User: The target is a bacterial STAS/SEC14 domain-containing protein.

Target sequence: MLEILDSRDDVIAIKMSHKITGADLETTMDCLVEALAKHEIIHVFVETEAIDGIEISALPSHMARAMPLFGKLDRFGRVAVVADQAWVRLESRLESALLPNISYRAYTPEEREQALAWACGISP

Starting nanobody, numbered sequentially: EVQLVESGGGLVQPGGSLRLSCAASGRTSGVPFKGWYRQAPGKGRELVAGIVVRTDTTGYADSVKGRFTISRDNAKNTLYLQMNSLRPEDTAVYYCAFKFYPFLIGGGDGFAYWGQGTLVTVSS

This is the structural model for those sequences.
Amino acid sequence: MLEILDSRDDVIAIKMSHKITGADLETTMDCLVEALAKHEIIHVFVETEAIDGIEISALPSHMARAMPLFGKLDRFGRVAVVADQAWVRLESRLESALLPNISYRAYTPEEREQALAWACGISP
Amino acid sequence: EVQLVESGGGLVQPGGSLRLSCAASGRTSGVPFKGWYRQAPGKGRELVAGIVVRTDTTGYADSVKGRFTISRDNAKNTLYLQMNSLRPEDTAVYYCAFKFYPFLIGGGDGFAYWGQGTLVTVSS
């Protein structure tokens, strides 16, 4: 399940929960592509809750849409991830090594408002 | 298709050691992240140790830091977890995973291959 959250025009704010469908993936990609068309640099806020898997049949199509974004990583500024599990935050920090030009932070649910403020550029 | 087979689990006394192996078959080129996860009875699955393939950057859960070592053998297409100074709280089913996309894009478990798991029991 995907929920698009209200945020600044240059900040993609989403919440992912339970099972992630092909439609959820398409909606996420549409939001990213639209924001990149309007802004030189975009930022991302992702909240995760009880993720239960992803629709496998949607992966080839999603990969095809996602691949060009790996050539545009310099178009991403700040990425905030809010997750309740310590291992999710550890994995996010490790994977940030693949994204050297992106400011990447992992937060607890208690820090949700801090994470959103940072992603929006309101706080350091 | 990628298949992952874990081995090396078993019953061991506290303070003992085990070496887990994860043999991969199929096309694994380009996999950016490999990890060992565990699931104790009545608990959720958690990352124990991870390695970023491109940079060999490793990270560990605080509960295992200093006791566990993740490593890989590219020639054998095998991921290892050396577990030393084992404690009863390390009792769990251990899984390996090969993840193709960062956690953020894949929604946690998305775009990953998982093994079937190997049981580690630490008991006197």
């Amino acid at each position: 399940m995907l929920e698009i959250l209200d945020s600044r025009d240059d900040v993609i704010a989403i919440k992912m929960s339970h099972k992630i469908t092909g439609a959820d993936l398409e909606t996420t990609m549409d939001c990213l592509v639209e924001a990149l068309a309007k802004h030189e640099i975009i930022h991302v806020f992702v909240e995760t809750e009880a993720i239960d898997g992803i629709e496998i049949s949607a992966l080839p199509s999603h990969m095809a849409r996602a691949m060009p974004l790996f050539g545009k990583l310099d178009r991403f500024g700040r990425v905030a991830v809010v997750a309740d599990q310590a291992w999710v935050r550890l994995e996010s920090r490790l994977e940030s090594a693949l994204l050297p030009n992106i400011s990447y932070r992992a937060y607890t649910p208690e820090e949700r408002e801090q994470a959103l403020a940072w992603a929006c550029g309101i706080s350091p | 298709e990628v298949q992952l087979v874990e081995s090396g689990g078993g019953l061991v006394q506290p303070g003992g050691s085990l070496r887990l192996s994860c043999a991969a078959s199929g096309r694994t080129s380009g996999v950016p992240f490999k990890g060992w996860y565990r699931q104790a009875p009545g608990k959720g699955r958690e990352l124990v140790a991870g390695i970023v393939v491109r940079t060999d950057t490793t990270g560990y859960a605080d509960s295992v830091k200093g006791r566990f070592t993740i490593s890989r053998d590219n020639a054998k297409n095998t991921l290892y977890l050396q577990m030393n100074s084992l404690r009863p709280e390390d009792t769990a089913v251990y899984y390996c995973a090969f993840k193709f996309y960062p956690f953020l894009i894949g929604g946690g478990d998305g775009f990953a291959y998982w093994g079937q798991g190997t049981l580690v029991t630490v008991s006197s």

Expert: Every structure, gain and loss discussed here is computed rather than measured.

User: Round one is F33V+F103P. In CDR1, F33 packs against target E91, L94 and E95; in CDR3, F103's backbone hydrogen-bonds to E95. Harmful or helpful?

Expert: Predicted harmful, with no reliable binding mode. Valine covers less surface, and proline cannot donate a backbone hydrogen bond; either could matter.

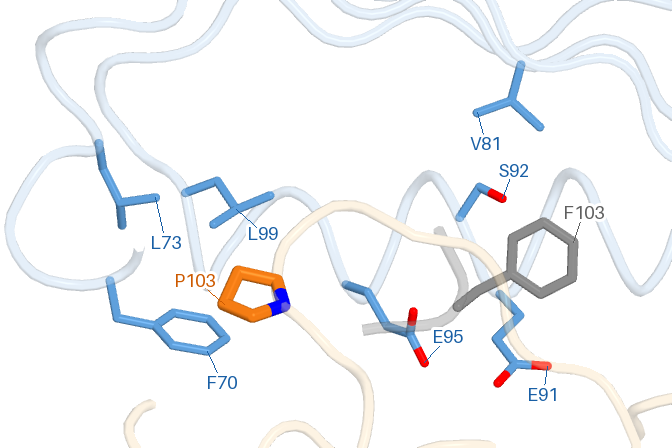
F103P near target E91 and E95, with old side chains gray, new ones orange and target residues blue. Only one of the repeated predictions is pictured each time, with dashes for its possible hydrogen bonds; the description keeps to bonds found in a majority of the models.

User: P32G+F33Y changes F33 and its neighbor, which touches target L98. How does it bind compared with the baseline?

Expert: More weakly, in the prediction, and its placement is uncertain. Glycine may loosen CDR1, or tyrosine's hydroxyl may fit poorly.

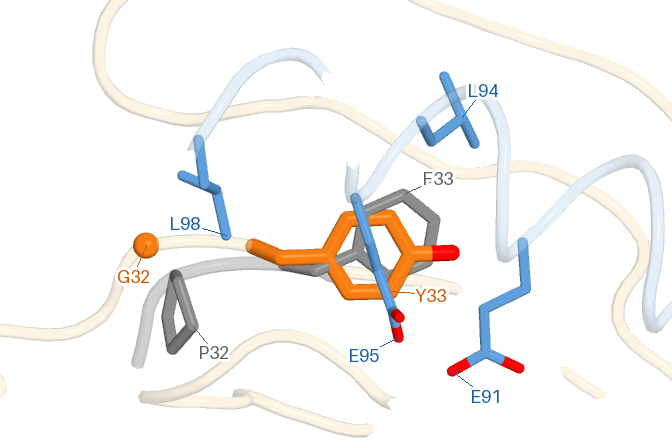
P32G+F33Y near target E91, L94, E95 and L98.

User: F33A+G59Y also changes CDR2's G59, which grazes target L94. Does the grip weaken or strengthen?

Expert: The predicted grip weakens, with no dependable structure. Losing F33's ring plausibly costs packing, though tyrosine could also crowd the interface.

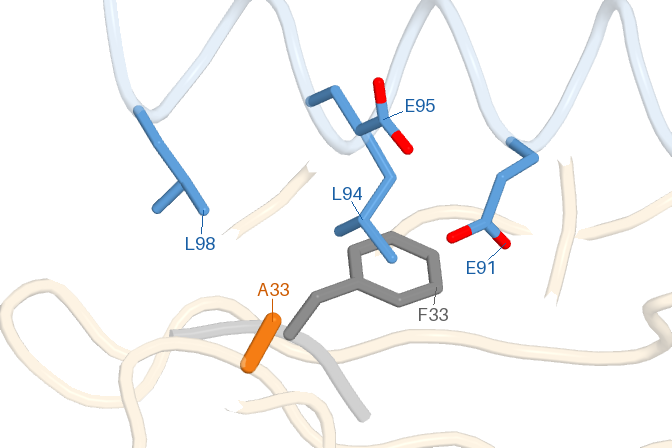
F33A near target E91, L94, E95 and L98.

User: F33H+G50N+G110P replaces F33 and two glycines, which brush target L94 and I54 respectively. Does that help?

Expert: It is predicted to harm, leaving the arrangement unresolved. Added polarity near target L94 or a stiffer CDR3 could be responsible.

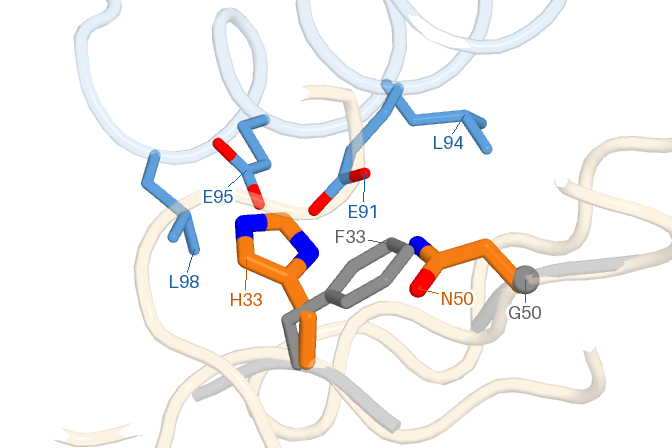
F33H+G50N near target E91, L94, E95 and L98.

User: How does G59I+Y101S compare? G59 skims target L94, while CDR3's Y101 rests on M63 and F70.

Expert: Modelled binding is weaker, without a credible pose. Serine is probably too small and polar for that greasy patch, though G59I may contribute.

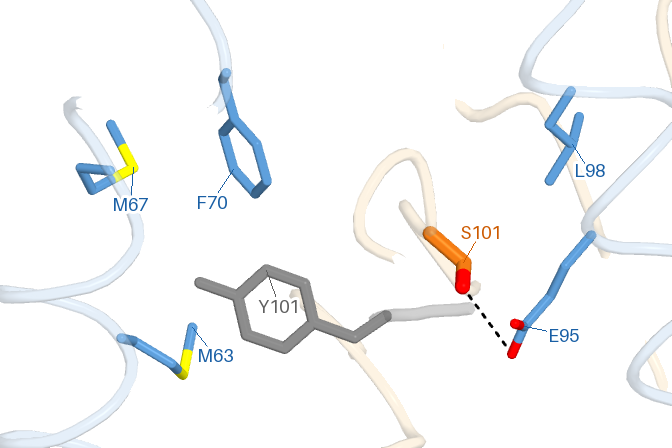
Y101S near target M63, M67 and F70.

User: G59Y+Y101R+F111Y changes those positions plus F111, which contacts target L59 and H62. What happens to the grip?

Expert: It is expected to weaken, and no clear complex emerges. Arginine's charge may suit the hydrophobic patch poorly, but no mutation is isolated.

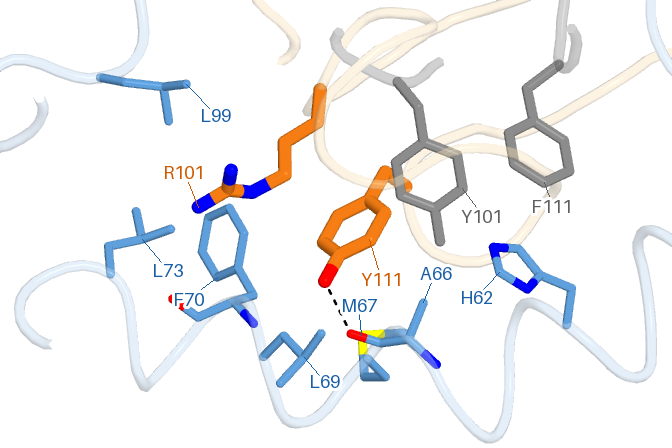
Y101R+F111Y near target H62, M67 and F70.

User: Y101K+L104F alters Y101 and L104, which lightly touches target V46, V79 and Y104. Harmful or helpful?

Expert: Computed as harmful, with uncertain placement. Like serine and arginine, lysine may be too polar to replace the ring at 101.

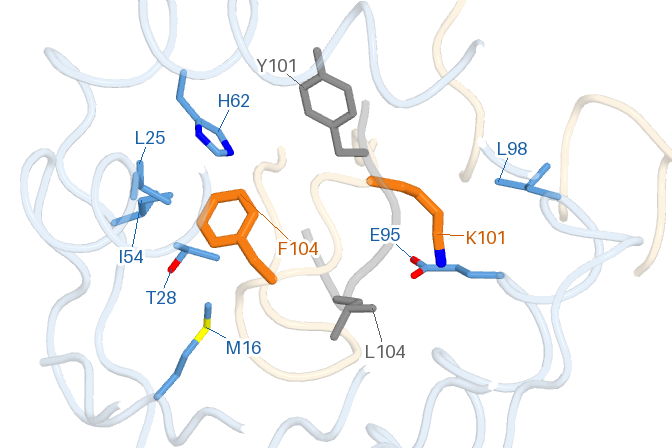
Y101K+L104F with target H62, E95 and L98.

User: In F33I+K99R, F33 changes alongside K99, which forms a salt bridge with target E91. How does this variant bind?

Expert: Less tightly, by prediction, with no trustworthy geometry. Hydrophobicity and charge are preserved, so side-chain shape may matter.

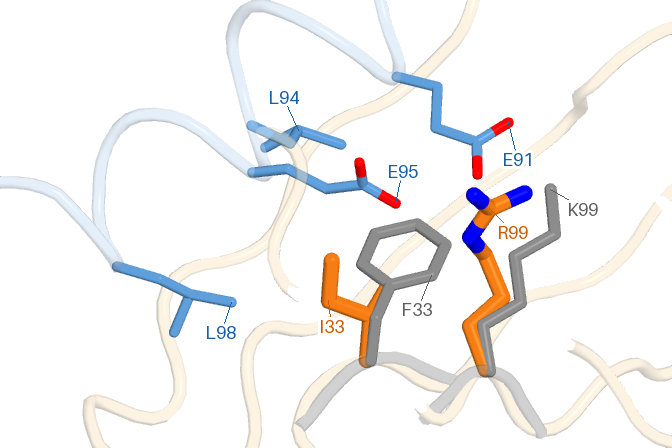
F33I+K99R near target E91, L94, E95 and L98.

User: F33Y+G106Y combines tyrosine at 33 with replacing a CDR3 glycine that has no stable contact. Stronger or weaker?

Expert: Predicted weaker, again without a settled pose. Both F33Y variants lose, which suggests an unwelcome hydroxyl, but each carries another mutation.

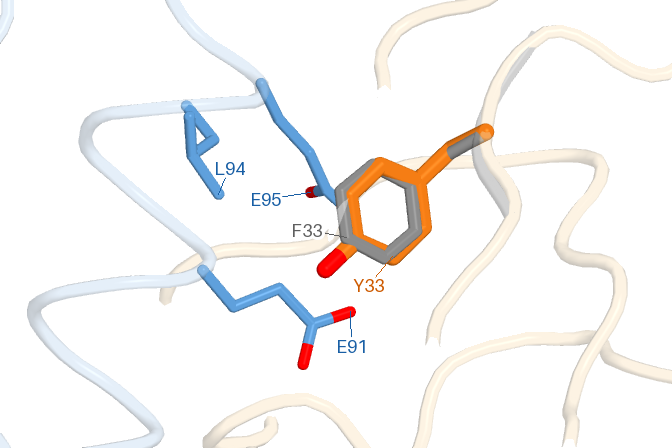
F33Y near target E91, L94 and E95.

User: Next is G30N+Y101F+L104F. G30 has no lasting contact, Y101 lies on target M63 and F70, and L104 grazes V46, V79 and Y104. Helpful or harmful?

Expert: Predicted helpful, so all three enter the baseline. F101 adds target M67, F104 packs against F76, V79 and Y104, and N30 makes no stable contact. Binder I105 gains a backbone hydrogen bond to target H62, though some packing on E95 and L59 disappears. The rings probably suit these nonpolar surfaces. L104F lost alongside Y101K, so its accompanying mutations evidently matter.

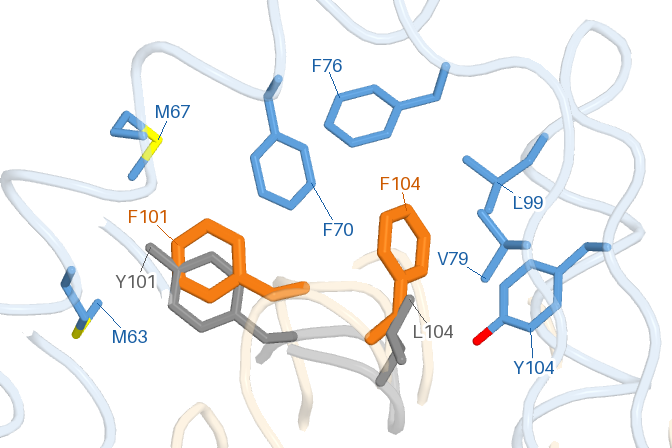
Y101F+L104F near target M63, M67, F70, F76, V79 and Y104.

User: How does K99G+G110Q compare with this baseline? K99 pairs with target E91; G110 brushes I54 and L59.

Expert: Predicted binding is much weaker, with no reliable structure. Glycine removes the salt bridge and may destabilize CDR3's base, while glutamine could crowd the loop.

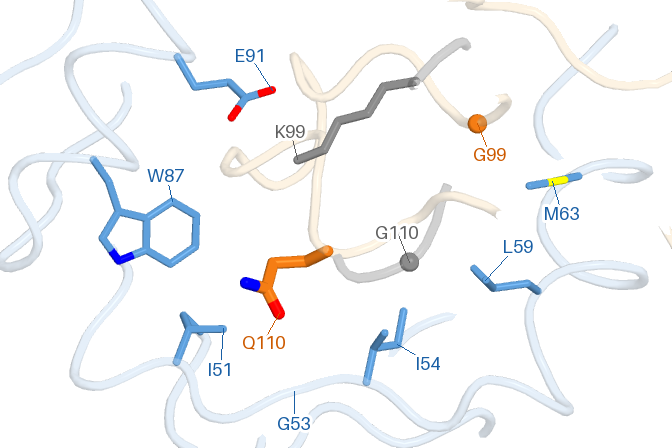
K99G+G110Q near target I54, L59 and E91.

User: What about the grip with P102L+I105L? P102 now contacts target F70 and L99; I105 touches F70 and hydrogen-bonds through its backbone to H62.

Expert: It strengthens greatly in the prediction, and both mutations are kept. L102 packs against target E91, L94, E95 and L98, with a backbone hydrogen bond to E95. L105 retains its predecessor's contacts and adds target L69. The nanobody shifts, losing framework contacts with target W87 while CDR2 gains A97. Replacing proline frees a backbone NH, which may explain part of the gain.

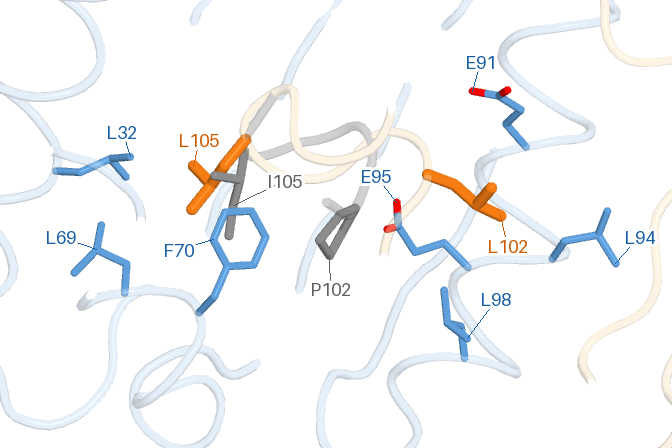
P102L+I105L near target L69, F70, E91, L94, E95 and L98.

User: L102F+L105A+F111Y replaces both those leucines and F111, now against target M63, M67 and F70. Harmful or helpful?

Expert: Very harmful, as modelled. The pose moves: F102 only skims target F70 and E95, A105 loses steady contact, and Y111 keeps only M63. Both leucines' hydrogen bonds vanish. Phenylalanine may fit poorly, and alanine is probably too short.

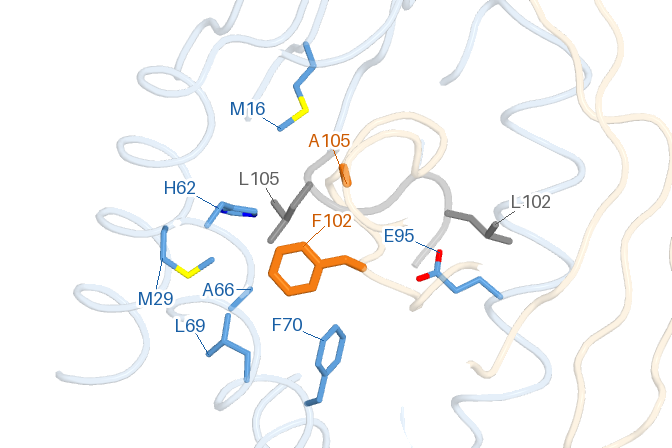
L102F+L105A near target H62, L69, F70 and E95.

User: How does F103L+F111I bind? F103 contacts target T48, V81 and V88 and hydrogen-bonds to E95; F111 covers M63, M67 and F70.

Expert: More tightly than the baseline, by prediction, so both carry forward. L103 packs against target V88 and E91, retaining the backbone bond to E95, and I111 keeps M63 and M67. Binder Y37 and K99 lose their polar bonds to target E91. The contacts don't readily explain the gain; smaller side chains may simply fit better.

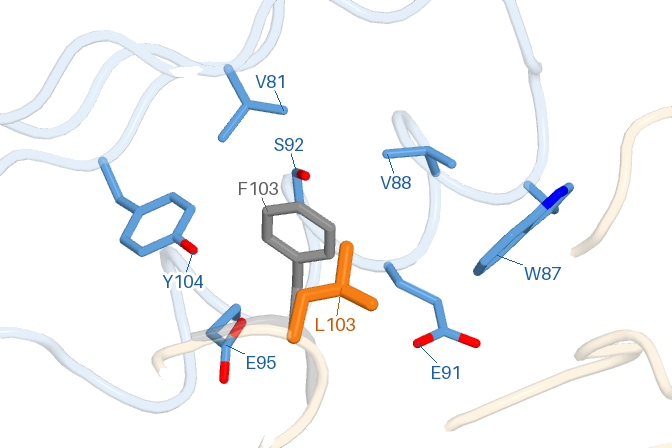
F103L near target V81, V88, E91 and E95.

User: With F33L+G110L, F33 currently lies on target L94 and L98, and G110 grazes M63. Does the grip strengthen or weaken?

Expert: It is predicted to weaken sharply, leaving no dependable pose. Position 33 may need phenylalanine's flat ring, or 110 may need glycine's flexibility.

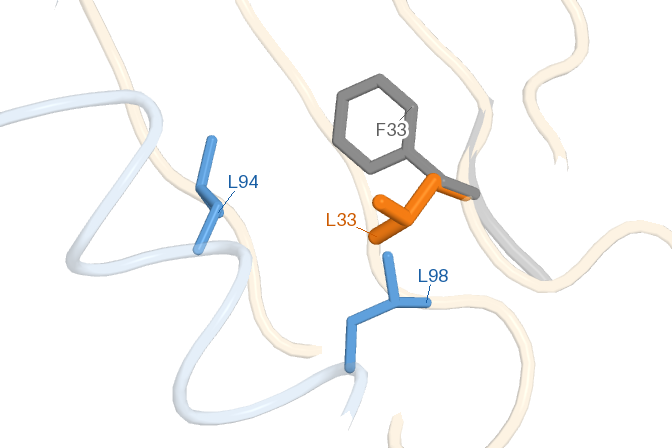
F33L near target L94 and L98.

User: Is T57G+L102N harmful or helpful? CDR2's T57 touches target A97, while L102 packs on E91, L94, E95 and L98 and hydrogen-bonds to E95.

Expert: Predicted very harmful, with placement unresolved. Asparagine keeps the backbone NH but probably cannot replace leucine's hydrophobic packing; glycine also removes a contacting side chain.

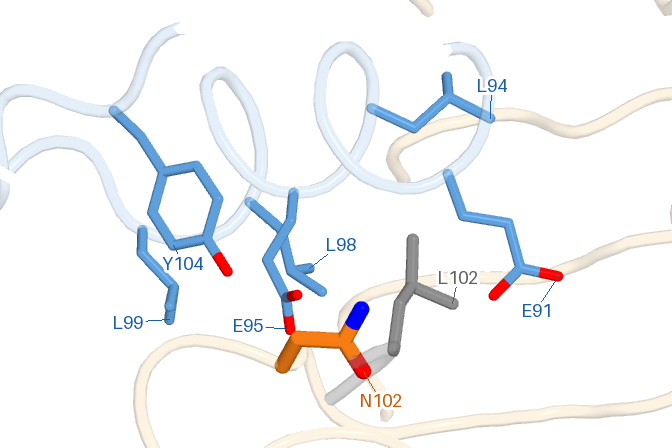
L102N near target E91, L94, E95 and L98.

User: Which design is best overall, and what does this target want?

Expert: The best carries G30N+Y101F+P102L+F103L+L104F+I105L+F111I. It has a confidently modelled interface and is predicted to bind far better than the start.

Final sequence: EVQLVESGGGLVQPGGSLRLSCAASGRTSNVPFKGWYRQAPGKGRELVAGIVVRTDTTGYADSVKGRFTISRDNAKNTLYLQMNSLRPEDTAVYYCAFKFFLLFLGGGDGIAYWGQGTLVTVSS

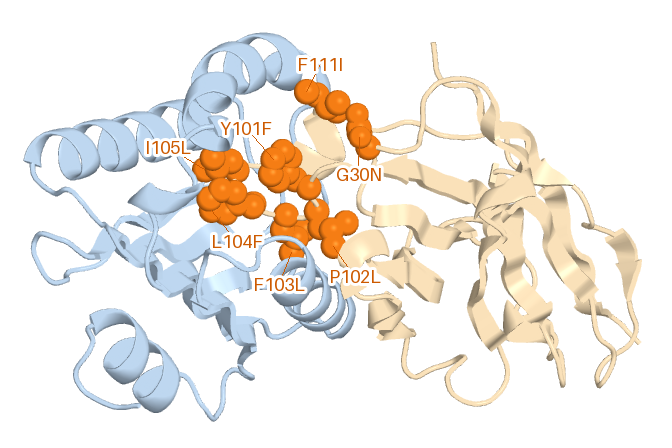
The final complex, with the target pale blue, the binder pale orange and changed side chains as orange spheres.

The predictions favor a hydrophobic CDR3 anchored by backbone hydrogen bonds, from binder 102, 103 and 104 to target E95 and from 105 to H62. Phenylalanine suits 101 and 104, both against target F70 and L99, with F104 also reaching L73, F76 and I102. Leucine suits 102 against target L94 and L98, 103 against V88, and 105 against L69 and F70. Isoleucine suits 111 against target M63 and M67.

Outside CDR3, they favor keeping P32, F33, L47, V52 and T57 along the target helix spanning L90 to L98. They disfavor replacing F33, K99 or G110, small polar or charged residues at 101, proline at 102 or 103, phenylalanine or asparagine at 102, and alanine at 105. Every round combines mutations, so these individual preferences remain inferences.